# A nanobody against a bacterial ArsC family reductase

Target reductase: MMTLYGIKNCDTVKAARQWLEQNTVEYRFHDLRSDGLTQELLLHWFEETDWKTLLNQRSTSWRQLDDGQKSDLSETKALHLMQAFPTLIKRPVLDTGSQIIIGFKAEDYQSRLS

Starting nanobody (VHH): QVQLVESGGGLVQAGGSLRLSCAASGFSGDILLMGWYRQAPGKQRELVAAIANPSLINYADFVEGRFTISRGNAKNTVYLQMNSLSVEDTAVYYCATVLELGPDVFRWYWGQGTQVTVSS

Predicted structure:
Amino acid sequence: MMTLYGIKNCDTVKAARQWLEQNTVEYRFHDLRSDGLTQELLLHWFEETDWKTLLNQRSTSWRQLDDGQKSDLSETKALHLMQAFPTLIKRPVLDTGSQIIIGFKAEDYQSRLS
Amino acid sequence: QVQLVESGGGLVQAGGSLRLSCAASGFSGDILLMGWYRQAPGKQRELVAAIANPSLINYADFVEGRFTISRGNAKNTVYLQMNSLSVEDTAVYYCATVLELGPDVFRWYWGQGTQVTVSS
Repeated sequence: MMTLYGIKNCDTVKAARQWLEQNTVEYRFHDLRSDGLTQELLLHWFEETDWKTLLNQRSTSWRQLDDGQKSDLSETKALHLMQAFPTLIKRPVLDTGSQIIIGFKAEDYQSRLS
Repeated sequence: QVQLVESGGGLVQAGGSLRLSCAASGFSGDILLMGWYRQAPGKQRELVAAIANPSLINYADFVEGRFTISRGNAKNTVYLQMNSLSVEDTAVYYCATVLELGPDVFRWYWGQGTQVTVSS
């Protein structure tokens, strides 16, 4: 059972869900705002990929952090910020059970899931 | 010793308003974020609202525009203005903060909680 993590109103999340459904991929959707976001989940992702890869530096949330909050950013600081402000995380995250896939491109999903 | 002291809880009729306050003291580190969490009987503690700075605020979806989190002037105080309260908002509300105590050293601190009870 694959799990797709995201924020339900995000365009890339909607695109990923549409692709999965059109291709008859069984998955569960987990909304980071309403279904929870634990430190355990984030630490699991950090083990599967670099936390810097997960960090959404193009987000409005990132631009709204002041310079002190961005300076000396570390895995531990990122963990706390991402948990409290999920829009700092690149979306979607697809957990296939064996790997995680960050972001959505149809060709990436096609090559990795077929 | 770090202390978080909540106030403003109580009994209110549905549709009413309450303003929660929390003051943090006894620390010398930097505040990374402050927030309000709640726990109803038989449920897990859940985020209500978090604030890193006046421009970066996160509200839980169930807030639906009814609550406003803010920080006090040049101090270690956070407020939660709660309007249009319903019975489902009945819970213990906890103030929380994450302090940066040193290089890459972060710790959560929690208040004792303040009871909010909404009657129909």

The site spanned helices and loops. The binder's CDR2 lay against target S61, Q64, L65, Q69 and F85 and reached R33. CDR1 touched target K77, L81 and F85, while CDR3 met S74, T76, K77 and H80. Numbering is sequential along each chain, following no antibody scheme, and all edits were to the binder.

Structures and binding effects alike were computed, and none was tested experimentally.

## Round 1: A52I

In the computational screen, A52I was predicted to leave binding about unchanged. This CDR2 alanine rested against target F85 and hydrogen-bonded through its backbone to Q69. Isoleucine kept the ring contact but lost the bond, and binder L33 left F85 while binder L56 gained target Q64. The extra bulk apparently just redistributed contacts, and the starting design remained the running best.

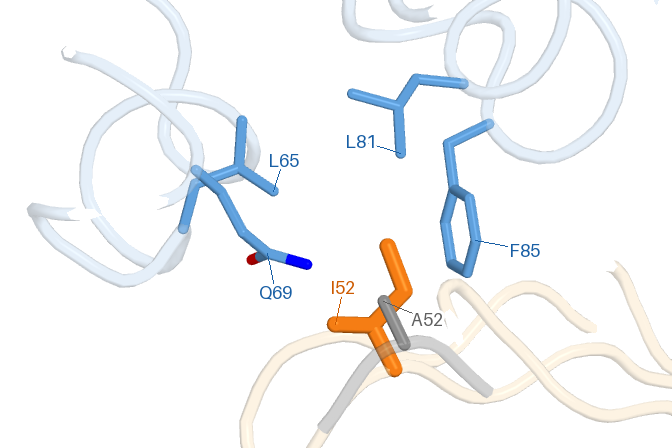
A52I beside target L65, Q69, L81 and F85, with the old side chain gray, the new one orange and target residues blue. These views use one predicted model apiece and draw its polar contacts as dashes; the text follows the consensus of the predictions, so the two can differ.

## Round 2: D104Q

D104Q likely left predicted complex formation much as it was. Aspartate and glutamine each hydrogen-bonded from CDR3 to target S74, suggesting that this loop contact did not need a negative charge. The edit was not kept.

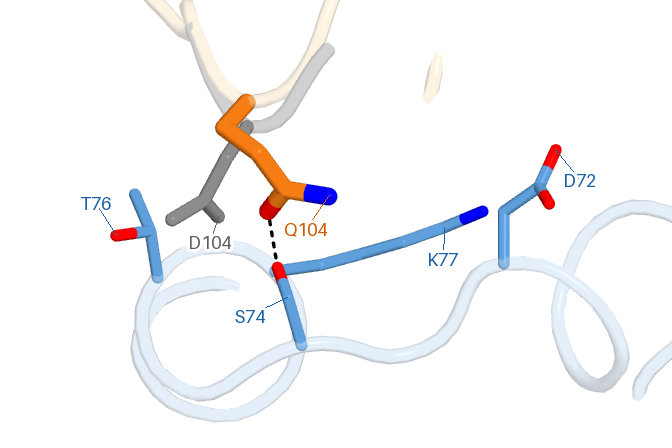
D104Q with target D72, S74, T76 and K77.

## Round 3: N58M+E100Y+D104Y

The predicted affinity conferred by N58M+E100Y+D104Y fell far below that of the running best. Binder N58, in CDR2, had hydrogen-bonded to the backbone of target A84 and leaned on F85. In CDR3, E100 had only grazed target K77, and D104 had bonded to S74.

The variant could not be placed reliably and was discarded. Methionine lacks asparagine's hydrogen-bonding amide, a plausible cost, but the edits were not separated.

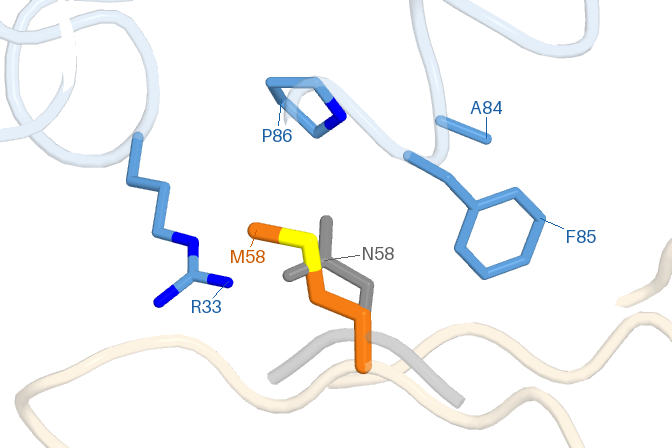
N58M with target R33, A84, F85 and P86.

## Round 4: S55R

In the screen, S55R was predicted to strengthen binding. Like serine, arginine at this CDR2 position lay against target Q64 and bonded to it through the main chain. Elsewhere, binder D104 gained a hydrogen bond to target T76. The unchanged local contacts did not explain the gain. The S55R design became the running best.

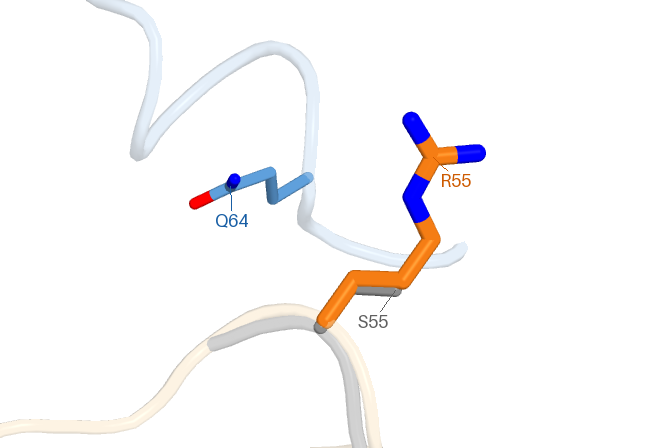
S55R beside target Q64.

## Round 5: I51V+N53I+N58Y

I51V+N53I+N58Y was expected to disfavor complex formation strongly. Within CDR2, I51 had scarcely reached target F85, but the asparagines were well engaged. Binder N53 hydrogen-bonded to target Q69 and the Q64 backbone and touched D66, while binder N58 now bonded to target R33 as well as the A84 backbone.

No dependable complex emerged. Removing the amides probably mattered more than shortening I51, although this round could not show it. The edits were dropped.

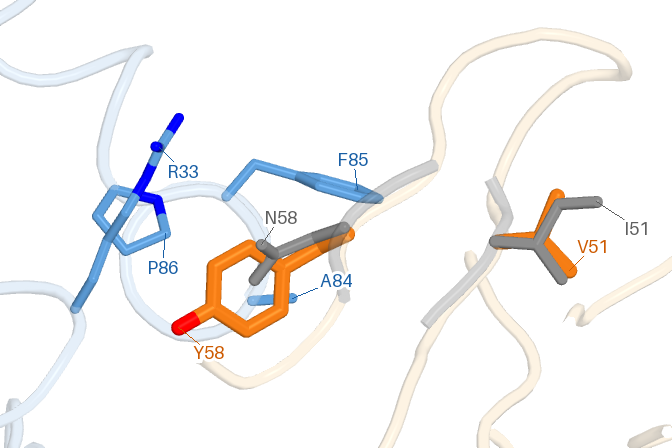
N58Y and I51V with target R33, A84, F85 and P86.

## Round 6: N58P

With N58P, computed affinity trailed that of the running best by a wide margin. The binder's placement became uncertain, so no new contacts could be assigned. Proline cannot reproduce the amide's bonds to target R33 and A84, and it also constrains the backbone and removes its NH. Either lost bonding or a distorted CDR2 could have been responsible. N58 stayed.

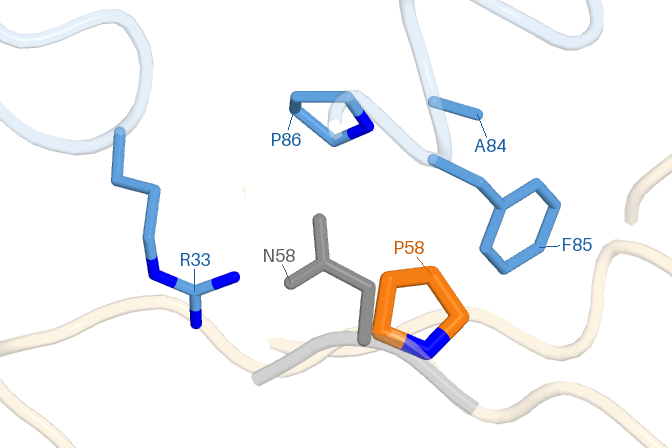
N58P laid onto the earlier design's pose, with target R33, A84, F85 and P86.

## Round 7: N53H

N53H was predicted to weaken binding. Where asparagine had bonded to target Q64 and Q69, histidine merely brushed Q64 and L65. Its binder neighbors A52 and R55 lost their backbone bonds to target Q69 and Q64, respectively. Although histidine can form hydrogen bonds, its ring seemed a poor geometric fit for this network, and it was rejected.

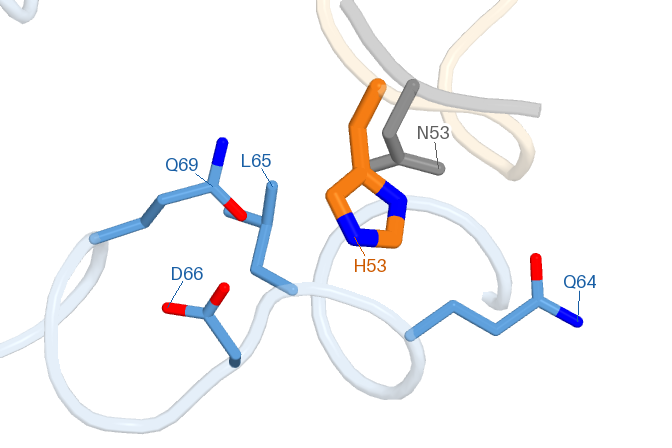
N53H with target Q64, L65, D66 and Q69.

## Round 8: N53E

N53E likely disfavored complex formation in the model. Glutamate made only glancing contact with target Q64, L65, D66 and Q69, and the backbone bonds of binder A52 and R55 again disappeared. New packing of binder P54 against target L65 and D66 did not compensate. Extra length and a negative charge near D66 may each have contributed. N53 was retained.

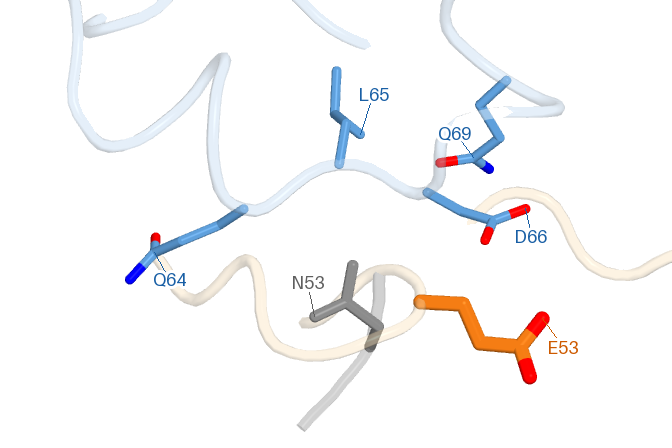
N53E with target Q64, L65, D66 and Q69.

## Round 9: R55Y

The modeled affinity conferred by R55Y trailed that of the running best. Tyrosine still lay against target Q64, but without the backbone hydrogen bond. Bonds from binder A52 to target Q69 and from binder N58 to target R33 also vanished, although binder E100 gained a salt bridge to target K77. The ring may have shifted the seating of CDR2. Arginine stayed.

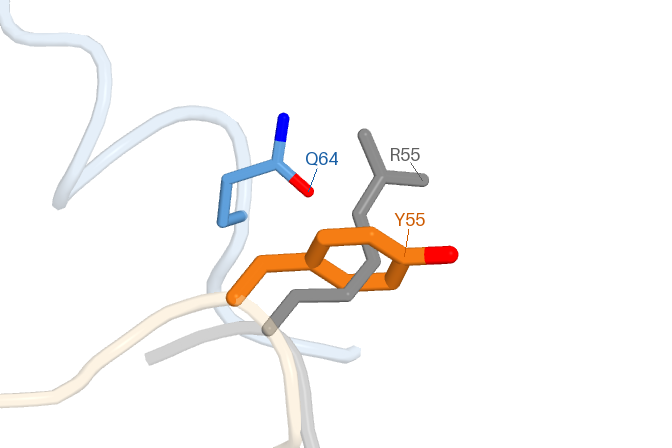
R55Y beside target Q64.

## Round 10: L33S+D104Y+F106W

In the screen, L33S+D104Y+F106W was predicted to weaken binding. In CDR1, S33 still touched target F85, and in CDR3, W106 covered target T76, K77 and H80 as phenylalanine had. Binder Y104 exchanged hydrogen bonds to target S74 and T76 for simple packing against S74. Those lost bonds, or serine's smaller nonpolar surface, could explain the decline, but no edit was isolated. None was kept.

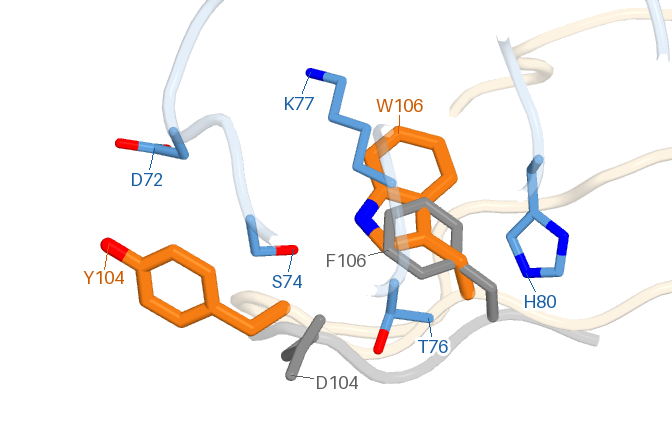
F106W and D104Y with target D72, S74, T76, K77 and H80.

## Round 11: L32Q

L32Q was expected to disfavor complex formation severely. This CDR1 leucine had nestled against target K77 and L81, where the hydrocarbon stem of a lysine and a leucine can form a nonpolar patch. Glutamine yielded no trustworthy arrangement of the complex, perhaps because burying an amide there would cost hydration without supplying a bonding partner. L32 stayed.

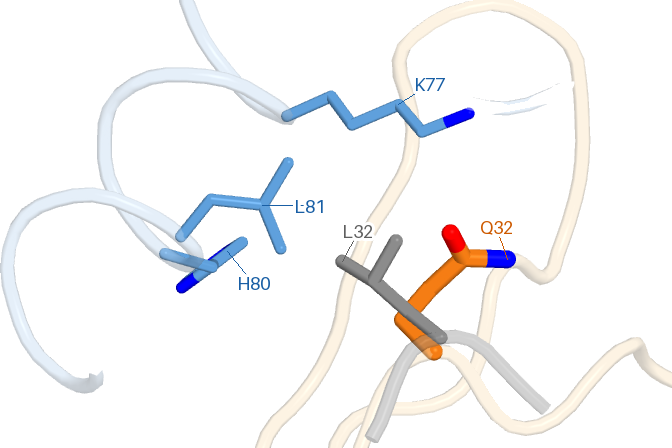
L32Q with target K77, H80 and L81.

## Round 12: W108Q

The predicted affinity conferred by W108Q exceeded that of the running best. The CDR3 tryptophan had hydrogen-bonded to target H80, whereas glutamine made no lasting contact. Binder L56 gained packing against target Q64, and binder D104 lost its bond to target T76. These changes did not readily explain the improvement, though removing a bulky ring may have let the loops settle differently. W108Q was carried forward with S55R.

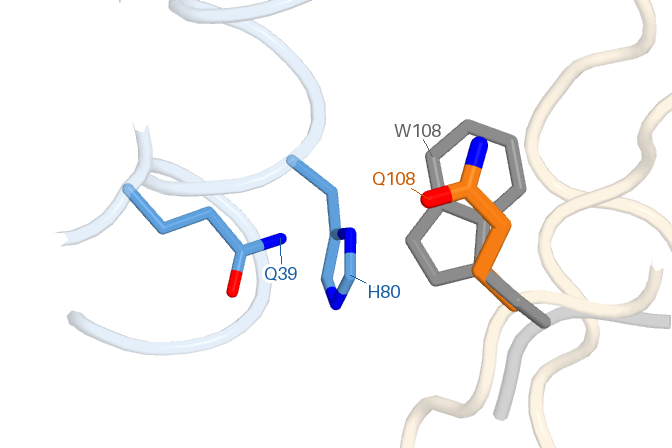
W108Q with target Q39 and H80.

## Round 13: L56K+N58Y+F106L

L56K+N58Y+F106L was predicted to weaken binding greatly. In CDR2, K56 preserved leucine's packing and added hydrogen bonds to target S61 and Q64, while L106 in CDR3 kept phenylalanine's partners. Binder Y58 still touched target F85 but no longer bonded to R33 or A84. Nearby, binder Y59 lost its backbone bond to target R33, and binder A50 left F85.

The result matched the other replacements of N58, although partly burying a lysine could also have been costly. The set was discarded.

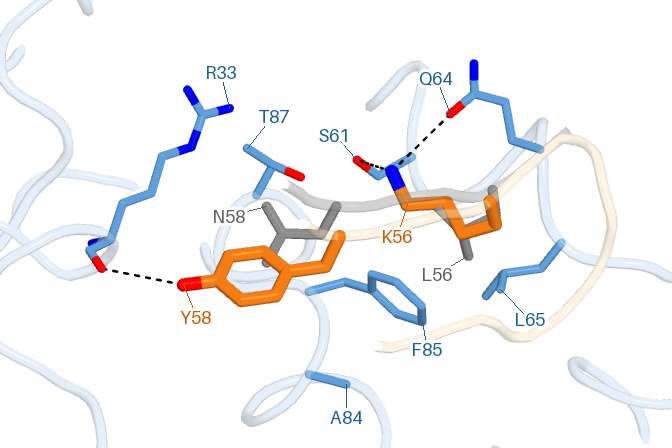
L56K and N58Y with target R33, S61, Q64, L65, A84 and F85.

## Round 14: N53D

N53D likely disfavored formation of the modeled complex. Aspartate lost asparagine's hydrogen bonds and only skimmed target Q69. Binder R55 lost its hydrogen bonds to target Q64, along with a salt bridge to D66 that it made in the running best.

Aspartate is nearly the same shape as asparagine, but its charged side chain cannot donate a hydrogen bond to a backbone carbonyl. Together with the histidine and glutamate results, this suggested a need for a compact, neutral donor. N53 stayed.

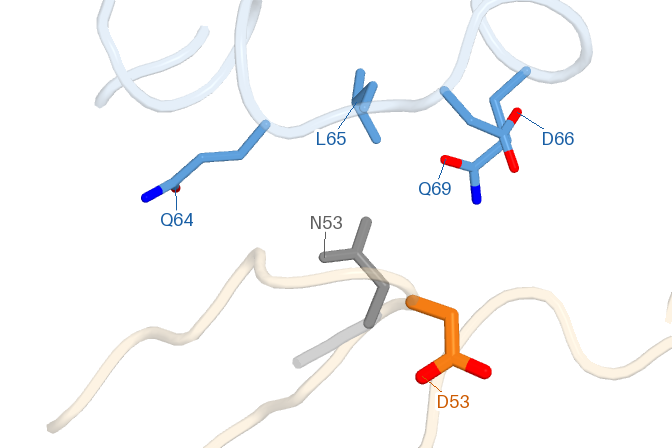
N53D with target Q64, L65, D66 and Q69.

## Round 15: L33I+R55F+V98E

With L33I+R55F+V98E, computed affinity lagged far behind that of the running best. Binder I33 touched target L81 and F85 in place of A84, and E98 in CDR3 added a hydrogen bond to target H80. Binder F55 surrendered the bonds to target Q64 and the D66 salt bridge, bonding through its backbone to S61 instead. Binder N53 and L56 also lost their hold on Q64. CDR2 appeared displaced, though no single edit could be blamed, and all were dropped.

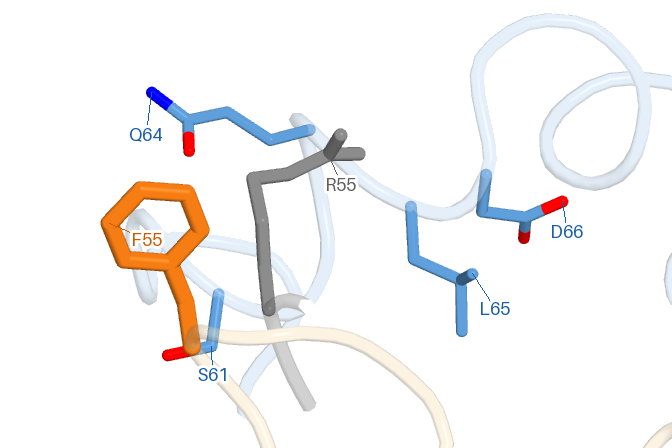
R55F with target S61, Q64, L65 and D66.

## Round 16: D104G+F106Y+R107E

In the screen, D104G+F106Y+R107E was predicted to strengthen binding. Within CDR3, D104 had bonded to target S74, whereas G104 used its backbone to reach S74 and T76. Binder Y106 added a backbone bond to target T76 and stayed against T76 and K77, leaving H80. Binder E107 grazed target H80, where arginine had made no stable contact.

Glycine may have let the main chain approach more closely, but the gain belonged to the set as a whole, which was kept.

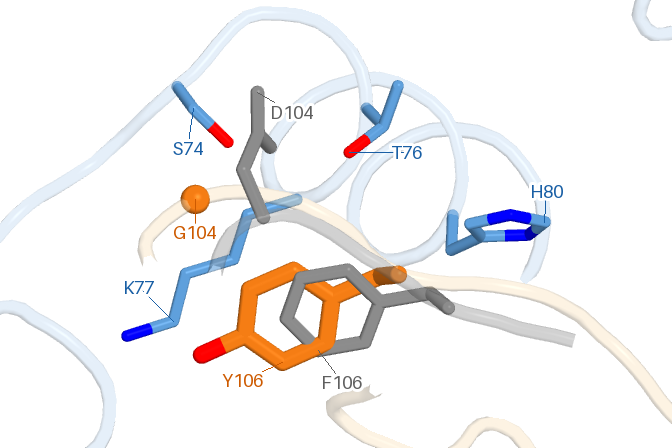
F106Y and D104G with target S74, T76, K77 and H80.

## The final design

The best design overall carried S55R+D104G+F106Y+R107E+W108Q. It was predicted to bind far better than the starting nanobody, and its interface was modeled with confidence.

Final nanobody: QVQLVESGGGLVQAGGSLRLSCAASGFSGDILLMGWYRQAPGKQRELVAAIANPRLINYADFVEGRFTISRGNAKNTVYLQMNSLSVEDTAVYYCATVLELGPGVYEQYWGQGTQVTVSS

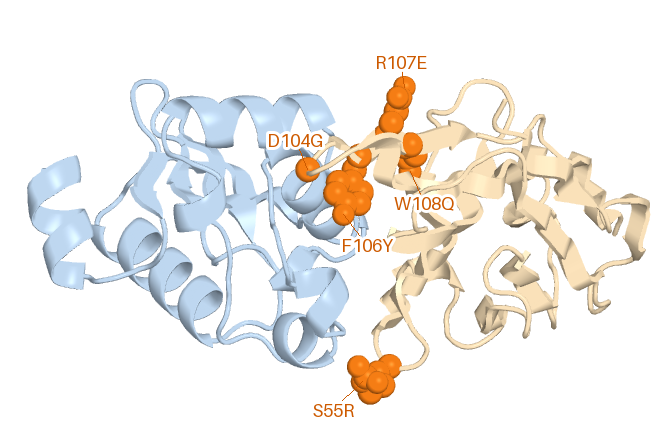
The final complex, with the target pale blue, the binder pale orange and side chains that differ from the start as orange spheres.

## What this target wants from a binder

The predictions favored nonpolar packing framed by closely fitted hydrogen bonds. Binder L32 supplied a hydrophobic side chain for target K77 and L81, while binder A50, A52 and L56 gathered around target F85. Asparagine was preferred at binder position 53, facing target Q64 and Q69, and at 58, facing target R33 and A84, although only proline was tried alone at 58. Arginine suited binder position 55, beside target Q64 and D66.

In CDR3, the models favored G104, Y106 and E107 together, with backbone bonds to target S74 and T76, and glutamine over tryptophan at 108. They argued against glutamine at binder position 32, acids or histidine at 53, aromatic rings at 55, and replacing N58. Extra contacts elsewhere did not rescue predicted binding when the CDR2 network around N53 or N58 was disrupted.